# Antibody swaps against a Pseudomonas ATPase

The target was an ATPase from Pseudomonas, possibly one domain of it: MRNFTVQYLFNGELRSHLFELKQEQLPVHEAALHLLELHFGDAENGLIMPPADASPEEIVQQAEVVGLTQIKVLD

The starting antibody Fv, numbered sequentially along each chain, was: VH: EVQLVESGAEVKKPGASVKVSCKASGYTFTKYDMHWVRQAPGQRLEWMGWIIVSEGVTKYSQKFQDRVTITRDTSASTAYMELSSLRSEDTAIYYCARPTPYDRRGGSSHRHAALLYWGQGTLVTVSS VL: QSALTQPASVSGSPGQSITISCTGTSSDIGGRGGVSWFQQHPGKAPKLMLYDFSKRPSGVSSRFSGSKSGNTASLTISGLQAEDEADYYCSSVDNNLNVVFGGGTKLTVL

The two are predicted to dock like this:
Amino acid sequence: MRNFTVQYLFNGELRSHLFELKQEQLPVHEAALHLLELHFGDAENGLIMPPADASPEEIVQQAEVVGLTQIKVLD
Amino acid sequence: EVQLVESGAEVKKPGASVKVSCKASGYTFTKYDMHWVRQAPGQRLEWMGWIIVSEGVTKYSQKFQDRVTITRDTSASTAYMELSSLRSEDTAIYYCARPTPYDRRGGSSHRHAALLYWGQGTLVTVSS
Amino acid sequence: QSALTQPASVSGSPGQSITISCTGTSSDIGGRGGVSWFQQHPGKAPKLMLYDFSKRPSGVSSRFSGSKSGNTASLTISGLQAEDEADYYCSSVDNNLNVVFGGGTKLTVL
């Protein structure tokens, strides 16, 4: 398990979240997917969650449409 | 059972605003996005926008983005659509609609907004 | 604002099959946009008949089926009945999460 601090804007408001994951690195698009799950994952949302085979670019773009921007992985 | 009950018909003058309500029952209101769709007499369905009820995040059609505001009151299980600066061409039936359930673990290669439940529609008439 | 293209009208006789087309672009149907089909009788709210191209909600007859090829989705109604006479709309979702509708198709049962 490794800790990743993800900094981002949600509707322009600065947020930070700690993810504990079994991996050595956290690419920005995977952080975006975790943030989508964090904010919207309890909902029944065939519209909001990216398709299962979405590209990294598609995942980040979808996060931005719903207000998750300037996603940065610290450390 | 799921029900969406909209507020009653409205008659407005040009330049006024209208706020239509949509009271949801029979499901957990915060688990679904809500959509607003209008239909002018003899015309196609027009999507106006959606709201992610839990977070209050909205997306508006480019056509309406300067005049529409979609909100919700989670304690009342009610969504709202407000359209300002009304014109005669805004005369239409306004619907709220909720999508089908979606199982995240099943995954899909496509996005969808499969609007399963519809309000009864609210006629808004704009006339001088 | 993009719209999906449907024929203005189609007709068929009782017992026959008909197909209604819905054509979009690479930014919706040709991309990640699933297609929903709605039936609308006069004075009533739309009713969802199909979603994600071919999935039927509970209570929708198996006479209603759907398919996709490239940028075009199709609704097929087999065994036409008088009550199938209605307006039919397709919808999809574009890459910016806008919902888009087709212009509608009037189905006449002769």

All structures and binding effects described here were predicted, not measured.

## 1. Heavy H112T + heavy A113E + light R32Y

In CDR-H3, heavy H112 made a backbone hydrogen bond with target G46, while A113 had no stable contact. Light R32, in CDR-L1, formed salt bridges with target D53 and E58. The mutant was predicted to bind far worse than the starting design, which remained the reference. The G46 bond and both bridges disappeared, although light Y32 still hydrogen-bonded there. Heavy E113 met target L47, plausibly a poor neighbor for a charge.

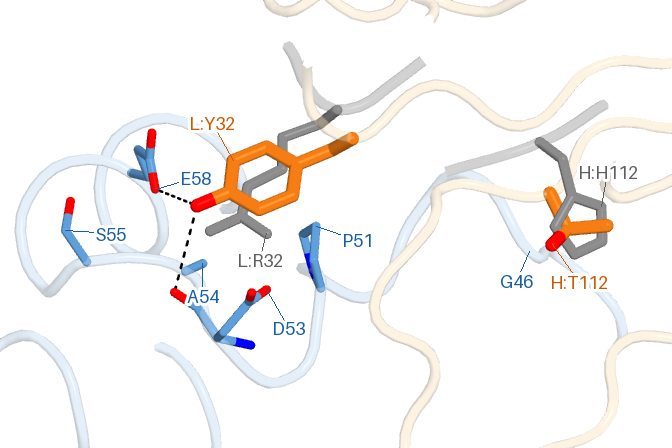
Light R32Y and heavy H112T near target G46, D53 and E58, with old side chains gray, new ones orange and target residues blue. Throughout, dashed lines are the polar contacts of just the one model drawn; the text goes by what most predictions agree on, which may be fewer bonds.

## 2. Heavy Y102R + light N96L

Heavy Y102 lay along target loop residues E44 to G46, and light N96 grazed target Q61 and V65. This pair came out ahead in the prediction and became the reference. Heavy R102 added a hydrogen bond to the target G41 backbone, heavy R104 gained a salt bridge with target E44, and light L96 settled against target Q61. Arginine probably suited this acidic loop, though either swap could have helped.

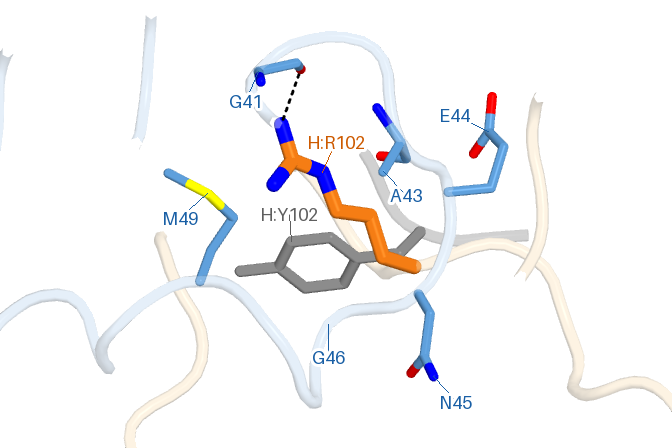
Heavy Y102R beside target G41, E44, N45 and G46.

## 3. Heavy I52L + heavy R102S + heavy R104N

Heavy I52, in CDR-H2, touched target F40, I48 and V66, while both arginines engaged target E44. The mutant was expected to be a weaker binder. Heavy L52 kept its hydrophobic partners, but S102 and N104 bonded to backbone farther along the target loop. Those bonds apparently did not compensate for leaving E44.

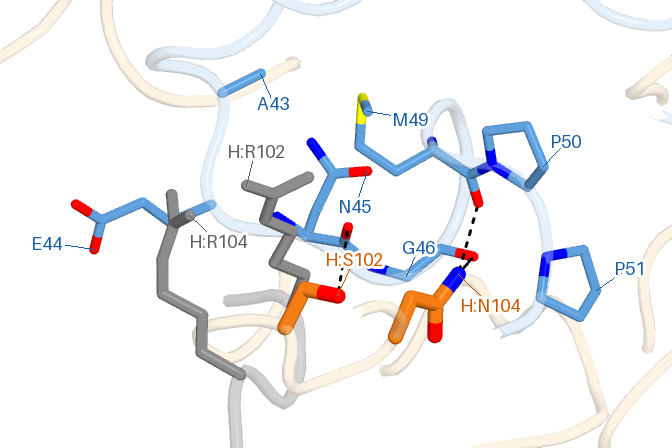
Heavy R102S and R104N near target E44, G46 and M49.

## 4. Heavy R102Y + light R32Y + light L97R

Heavy R102 held the target's E44 loop, light R32 bridged to target D53 and E58, and light L97 rested on target Q62 and V65. The combination was far inferior by the score. It gave no reliable pose, so contacts could not explain the loss.

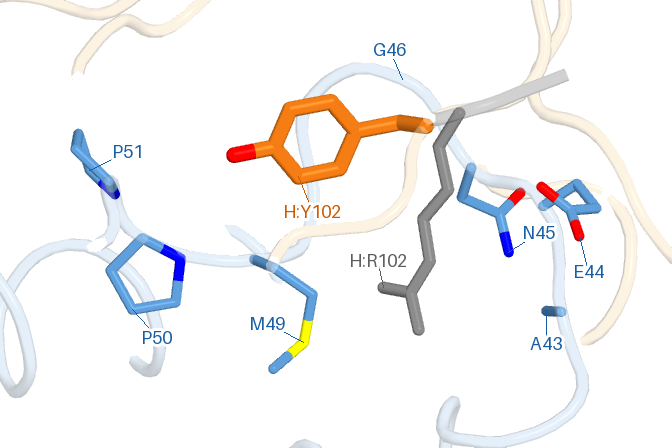
Heavy R102Y with target E44, N45 and G46.

## 5. Heavy E55T + light R32Y

Heavy E55 leaned against target F10 and F40, and light R32 paired with target D53 and E58. Predicted binding was about unchanged, and the reference stayed. Heavy T55 retained both aromatic contacts, while light Y32 replaced the salt bridges with hydrogen bonds and broader packing. Unless the swaps offset each other, neither charge was essential.

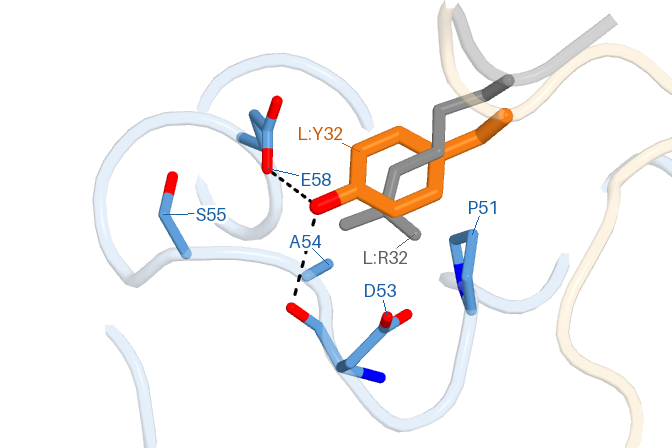
Light R32Y among target P51, D53, A54 and E58.

## 6. Light R32P + light L97N

Light R32 contacted target P51, D53 and E58, while light L97 covered Q62 and V65 on a target helix. These swaps were computed to be highly unfavorable. Light P32 lost contact, and N97 traded helix packing for a hydrogen bond to the target L47 backbone. Proline's short reach and asparagine's polarity were both plausible causes.

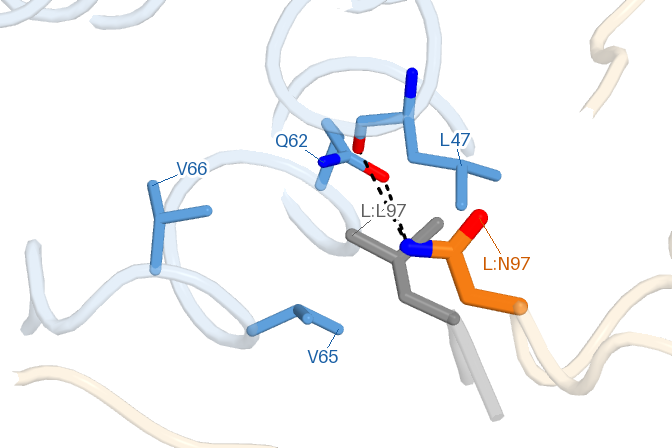
Light L97N near target L47, Q62 and V65.

## 7. Heavy D33V + heavy T100L + light R32K

Heavy D33, in CDR-H1, hydrogen-bonded to target N45, heavy T100 skimmed target E44, and light R32 bridged to target D53 and E58. The mutant was predicted to bind better and became the reference. Heavy V33 touched target N45 and I48, L100 stayed peripheral, and light K32 kept the E58 bridge. Replacing a charge with a nonpolar group beside I48 may have helped, but no swap was isolated.

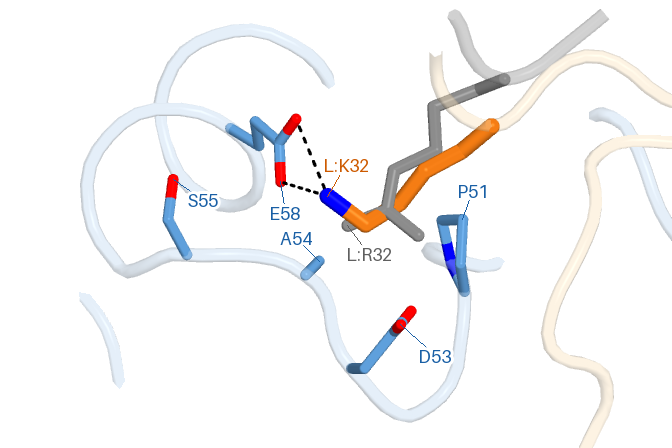
Light R32K near target P51, D53 and E58.

## 8. Heavy E55M + heavy R111Y + light V99A

Heavy E55 touched target F10 and F40, heavy R111 lay against target P51, and light V99 brushed target L47. The mutant came out far behind in the prediction. Heavy M55 kept its partners, Y111 spread onto target L47, P50 and Q62, and light A99 lost contact. The richer packing left the drop unexplained, although losing a positive charge near an acidic surface might have mattered.

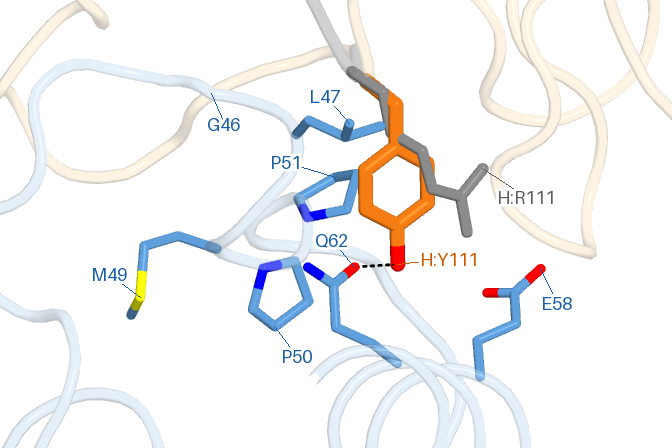
Heavy R111Y among target L47, P50, P51 and Q62.

## 9. Heavy E55D + heavy L100I + heavy S108D

Heavy E55 rested on target F10 and F40, L100 grazed target E44, and S108 shared a backbone hydrogen bond with target A52. A much weaker binder was expected from these swaps. Heavy D55 scarcely reached the rings, I100 remained marginal, and D108 lost the bond. Aspartate probably fitted poorly both beside the phenylalanines and near the acidic loop.

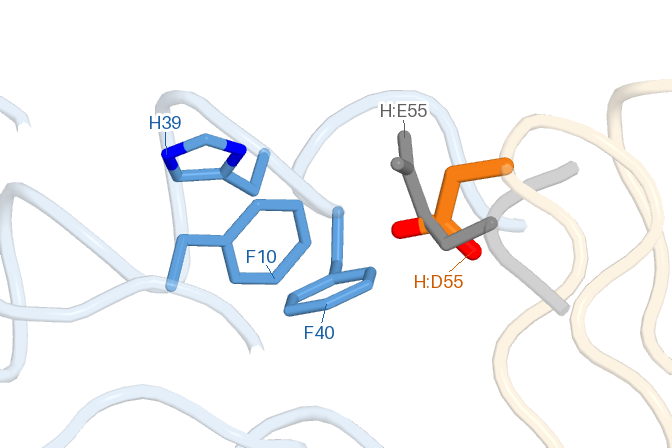
Heavy E55D beside target F10 and F40.

## 10. Heavy K31R + heavy V57I + heavy R102H

Heavy K31 and R102 both made backbone bonds with target E44, and heavy V57 touched target V66. By the score, the mutant was inferior. Heavy I57 also reached target F10 and N11, but R31 lost its packing against E44, and H102 lost target G41 and M49. Thinner coverage of the loop may have outweighed the gain.

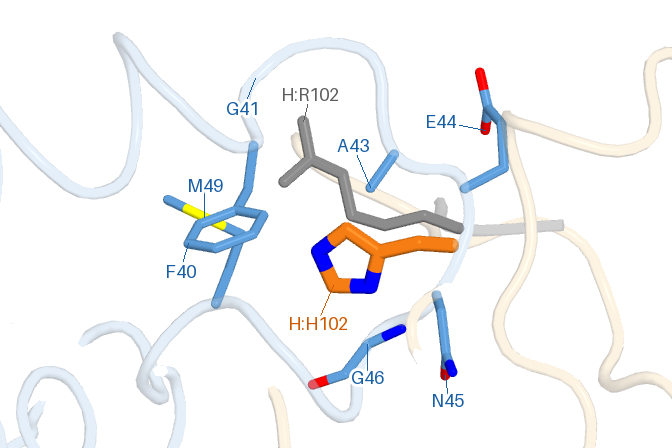
Heavy R102H near target G41, E44 and M49.

## 11. Heavy I52T + heavy P101S + heavy R111H

Heavy I52 sat against target F40, I48 and V66, P101 lightly touched target E44, and R111 met target P51. Binding was predicted to be far worse, and the pose was too uncertain to read. A hydroxyl in the hydrophobic patch or a looser CDR-H3 were only conjectures.

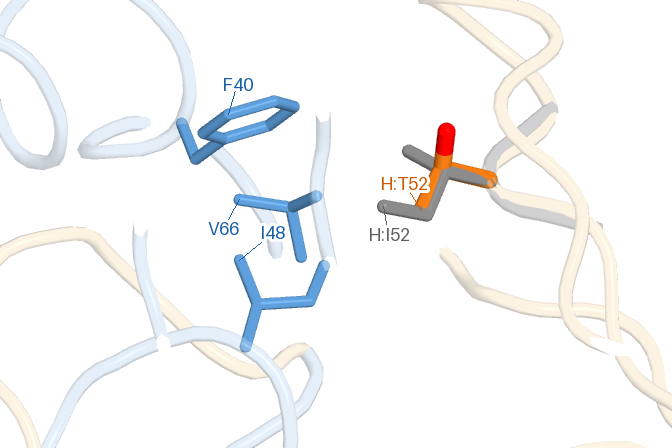
Heavy I52T, overlaid on the reference pose, near target F40, I48 and V66.

## 12. Heavy G106I + light D28N

Neither heavy G106 nor light D28 had a lasting target contact. The mutant came out about level in the prediction and was not kept. Both new residues also stayed off the target, which likely explained the neutrality.

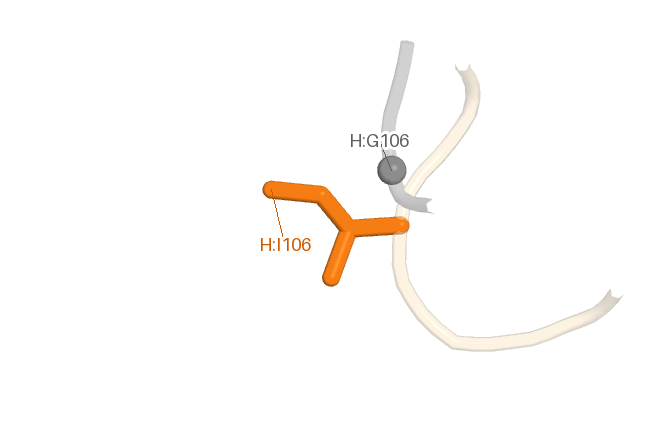
Heavy G106I, with no target residue close enough to draw.

## 13. Heavy Y32R + heavy G107S + light L97V

Heavy Y32 lay against target E44, heavy G107 skimmed target A52, and light L97 touched target L47, Q62 and V65. The set was computed to be very unfavorable. Heavy R32 left E44, as did its neighbor K31, and S107 remained peripheral. The shorter light V97 missed Q62. Added positive charge apparently could not make up for the lost fit.

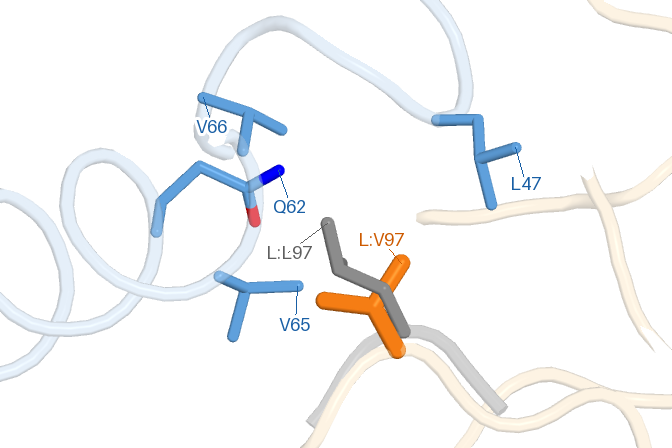
Light L97V near target L47, Q62 and V65.

## 14. Heavy G106I + light G34A + light V99I

Heavy G106 and light G34 had no regular target partner, and light V99 only brushed target L47. The mutant was superior by the score and became the reference. None of the new residues made stable contact, so the interface did not explain the gain. Since G106I had appeared in a neutral pair, the light swaps may have helped, perhaps by supporting loop shape.

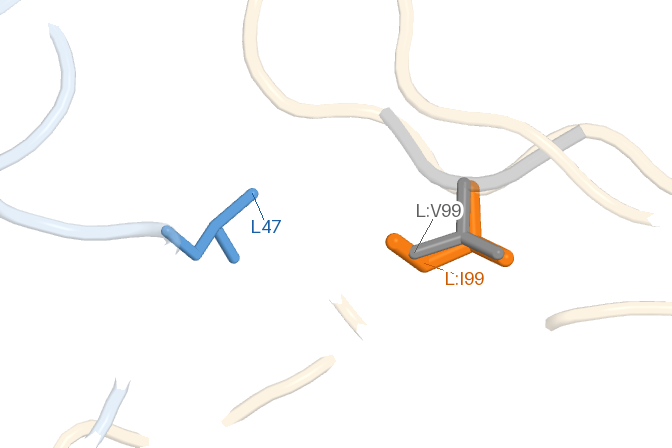
Light V99I near target L47.

## 15. Heavy R104G + heavy S108Q + light N95A

Heavy R104 bridged to target E44 and bonded to the backbone of target G41 and A43. Heavy S108 bonded to target A52, and light N95 grazed target Q61. The mutant was expected to be a far weaker binder. Heavy Q108 and light A95 preserved their contacts, whereas G104 had none, making the missing arginine the likeliest cause.

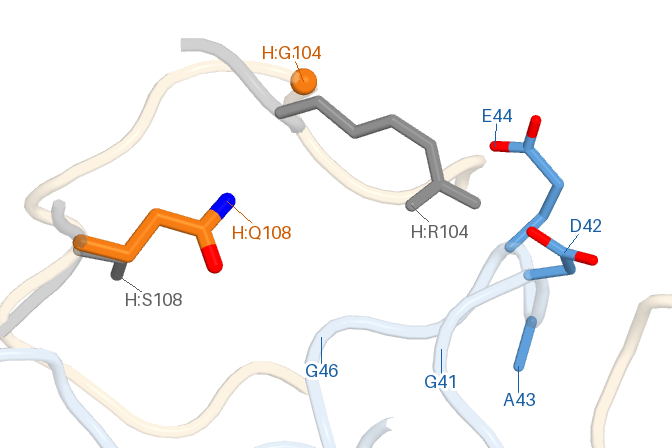
Heavy R104G and S108Q with target G41, A43 and E44.

## 16. Heavy Y32F + heavy R102Y + heavy H112L

Heavy Y32 and R102 both touched target E44, and heavy H112 made a backbone bond with target L47. The prediction put this mutant far behind. The pose shifted: heavy Y102 lay along target A43 to L47, but F32 left E44, and the backbone bonds from heavy 31, 102 and 112 vanished. Broad aromatic packing seemed a poor substitute for them.

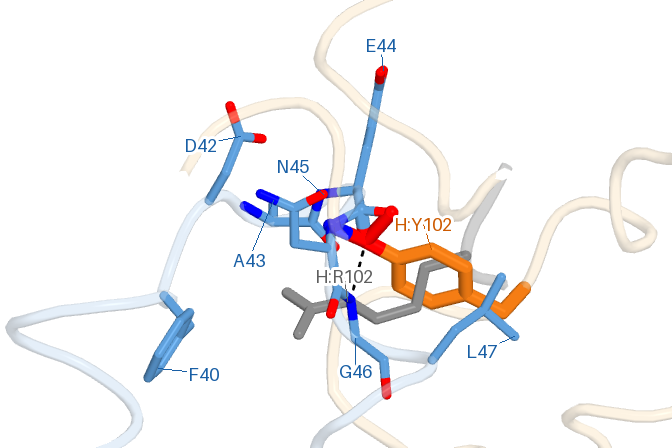
Heavy R102Y along target A43, E44, G46 and L47.

## 17. Heavy Y32L + heavy R102I

Heavy Y32 rested on target E44, while heavy R102 spanned target E44 to G46. This pair was predicted to bind worse. Heavy L32 still touched E44, but I102 retained only G46, and heavy R104 lost its salt bridge. The branched, nonpolar residue probably disturbed the grip on the loop.

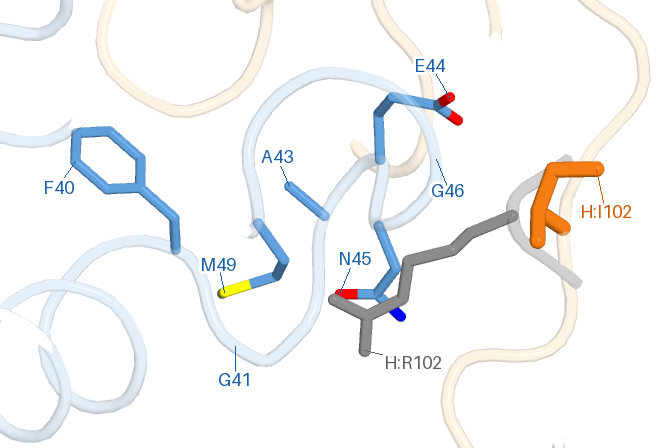
Heavy R102I near target E44, N45 and G46.

## The best design and what the predictions favored

Mutant 14 was the best overall, predicted to bind far better than the start, with a confidently modelled interface. It carried heavy D33V + T100L + Y102R + G106I and light R32K + G34A + N96L + V99I.

Its sequence was: VH: EVQLVESGAEVKKPGASVKVSCKASGYTFTKYVMHWVRQAPGQRLEWMGWIIVSEGVTKYSQKFQDRVTITRDTSASTAYMELSSLRSEDTAIYYCARPLPRDRRIGSSHRHAALLYWGQGTLVTVSS VL: QSALTQPASVSGSPGQSITISCTGTSSDIGGKGAVSWFQQHPGKAPKLMLYDFSKRPSGVSSRFSGSKSGNTASLTISGLQAEDEADYYCSSVDNLLNIVFGGGTKLTVL

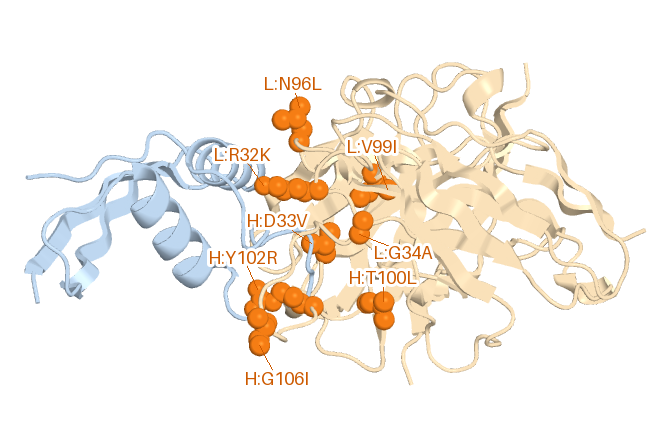
The final complex, with the target pale blue, the binder pale orange and changed side chains as orange spheres.

No swap was tested alone, so these preferences were inferred from combinations. Above all, the predictions favored holding the target's acidic G41 to G46 loop with arginines at heavy 102 and 104, supported by heavy K31 and Y32. Backbone bonds from heavy S108 and H112 secured the loop farther along.

The target's hydrophobic surface of F40, L47, I48, V65 and V66 favored nonpolar partners: heavy V33, W50, I52 and V57, and light L97. Near target D53 and E58, light 32 appeared to need reach and a hydrogen-bond donor, with lysine, arginine or tyrosine serving. Heavy 55 tolerated threonine beside target F10 and F40.

The predictions argued against replacing the arginines at heavy 102, 104 or 111, adding acids to CDR-H3, shortening light L97 or making it polar, and giving up the loop's backbone bonds for extra packing.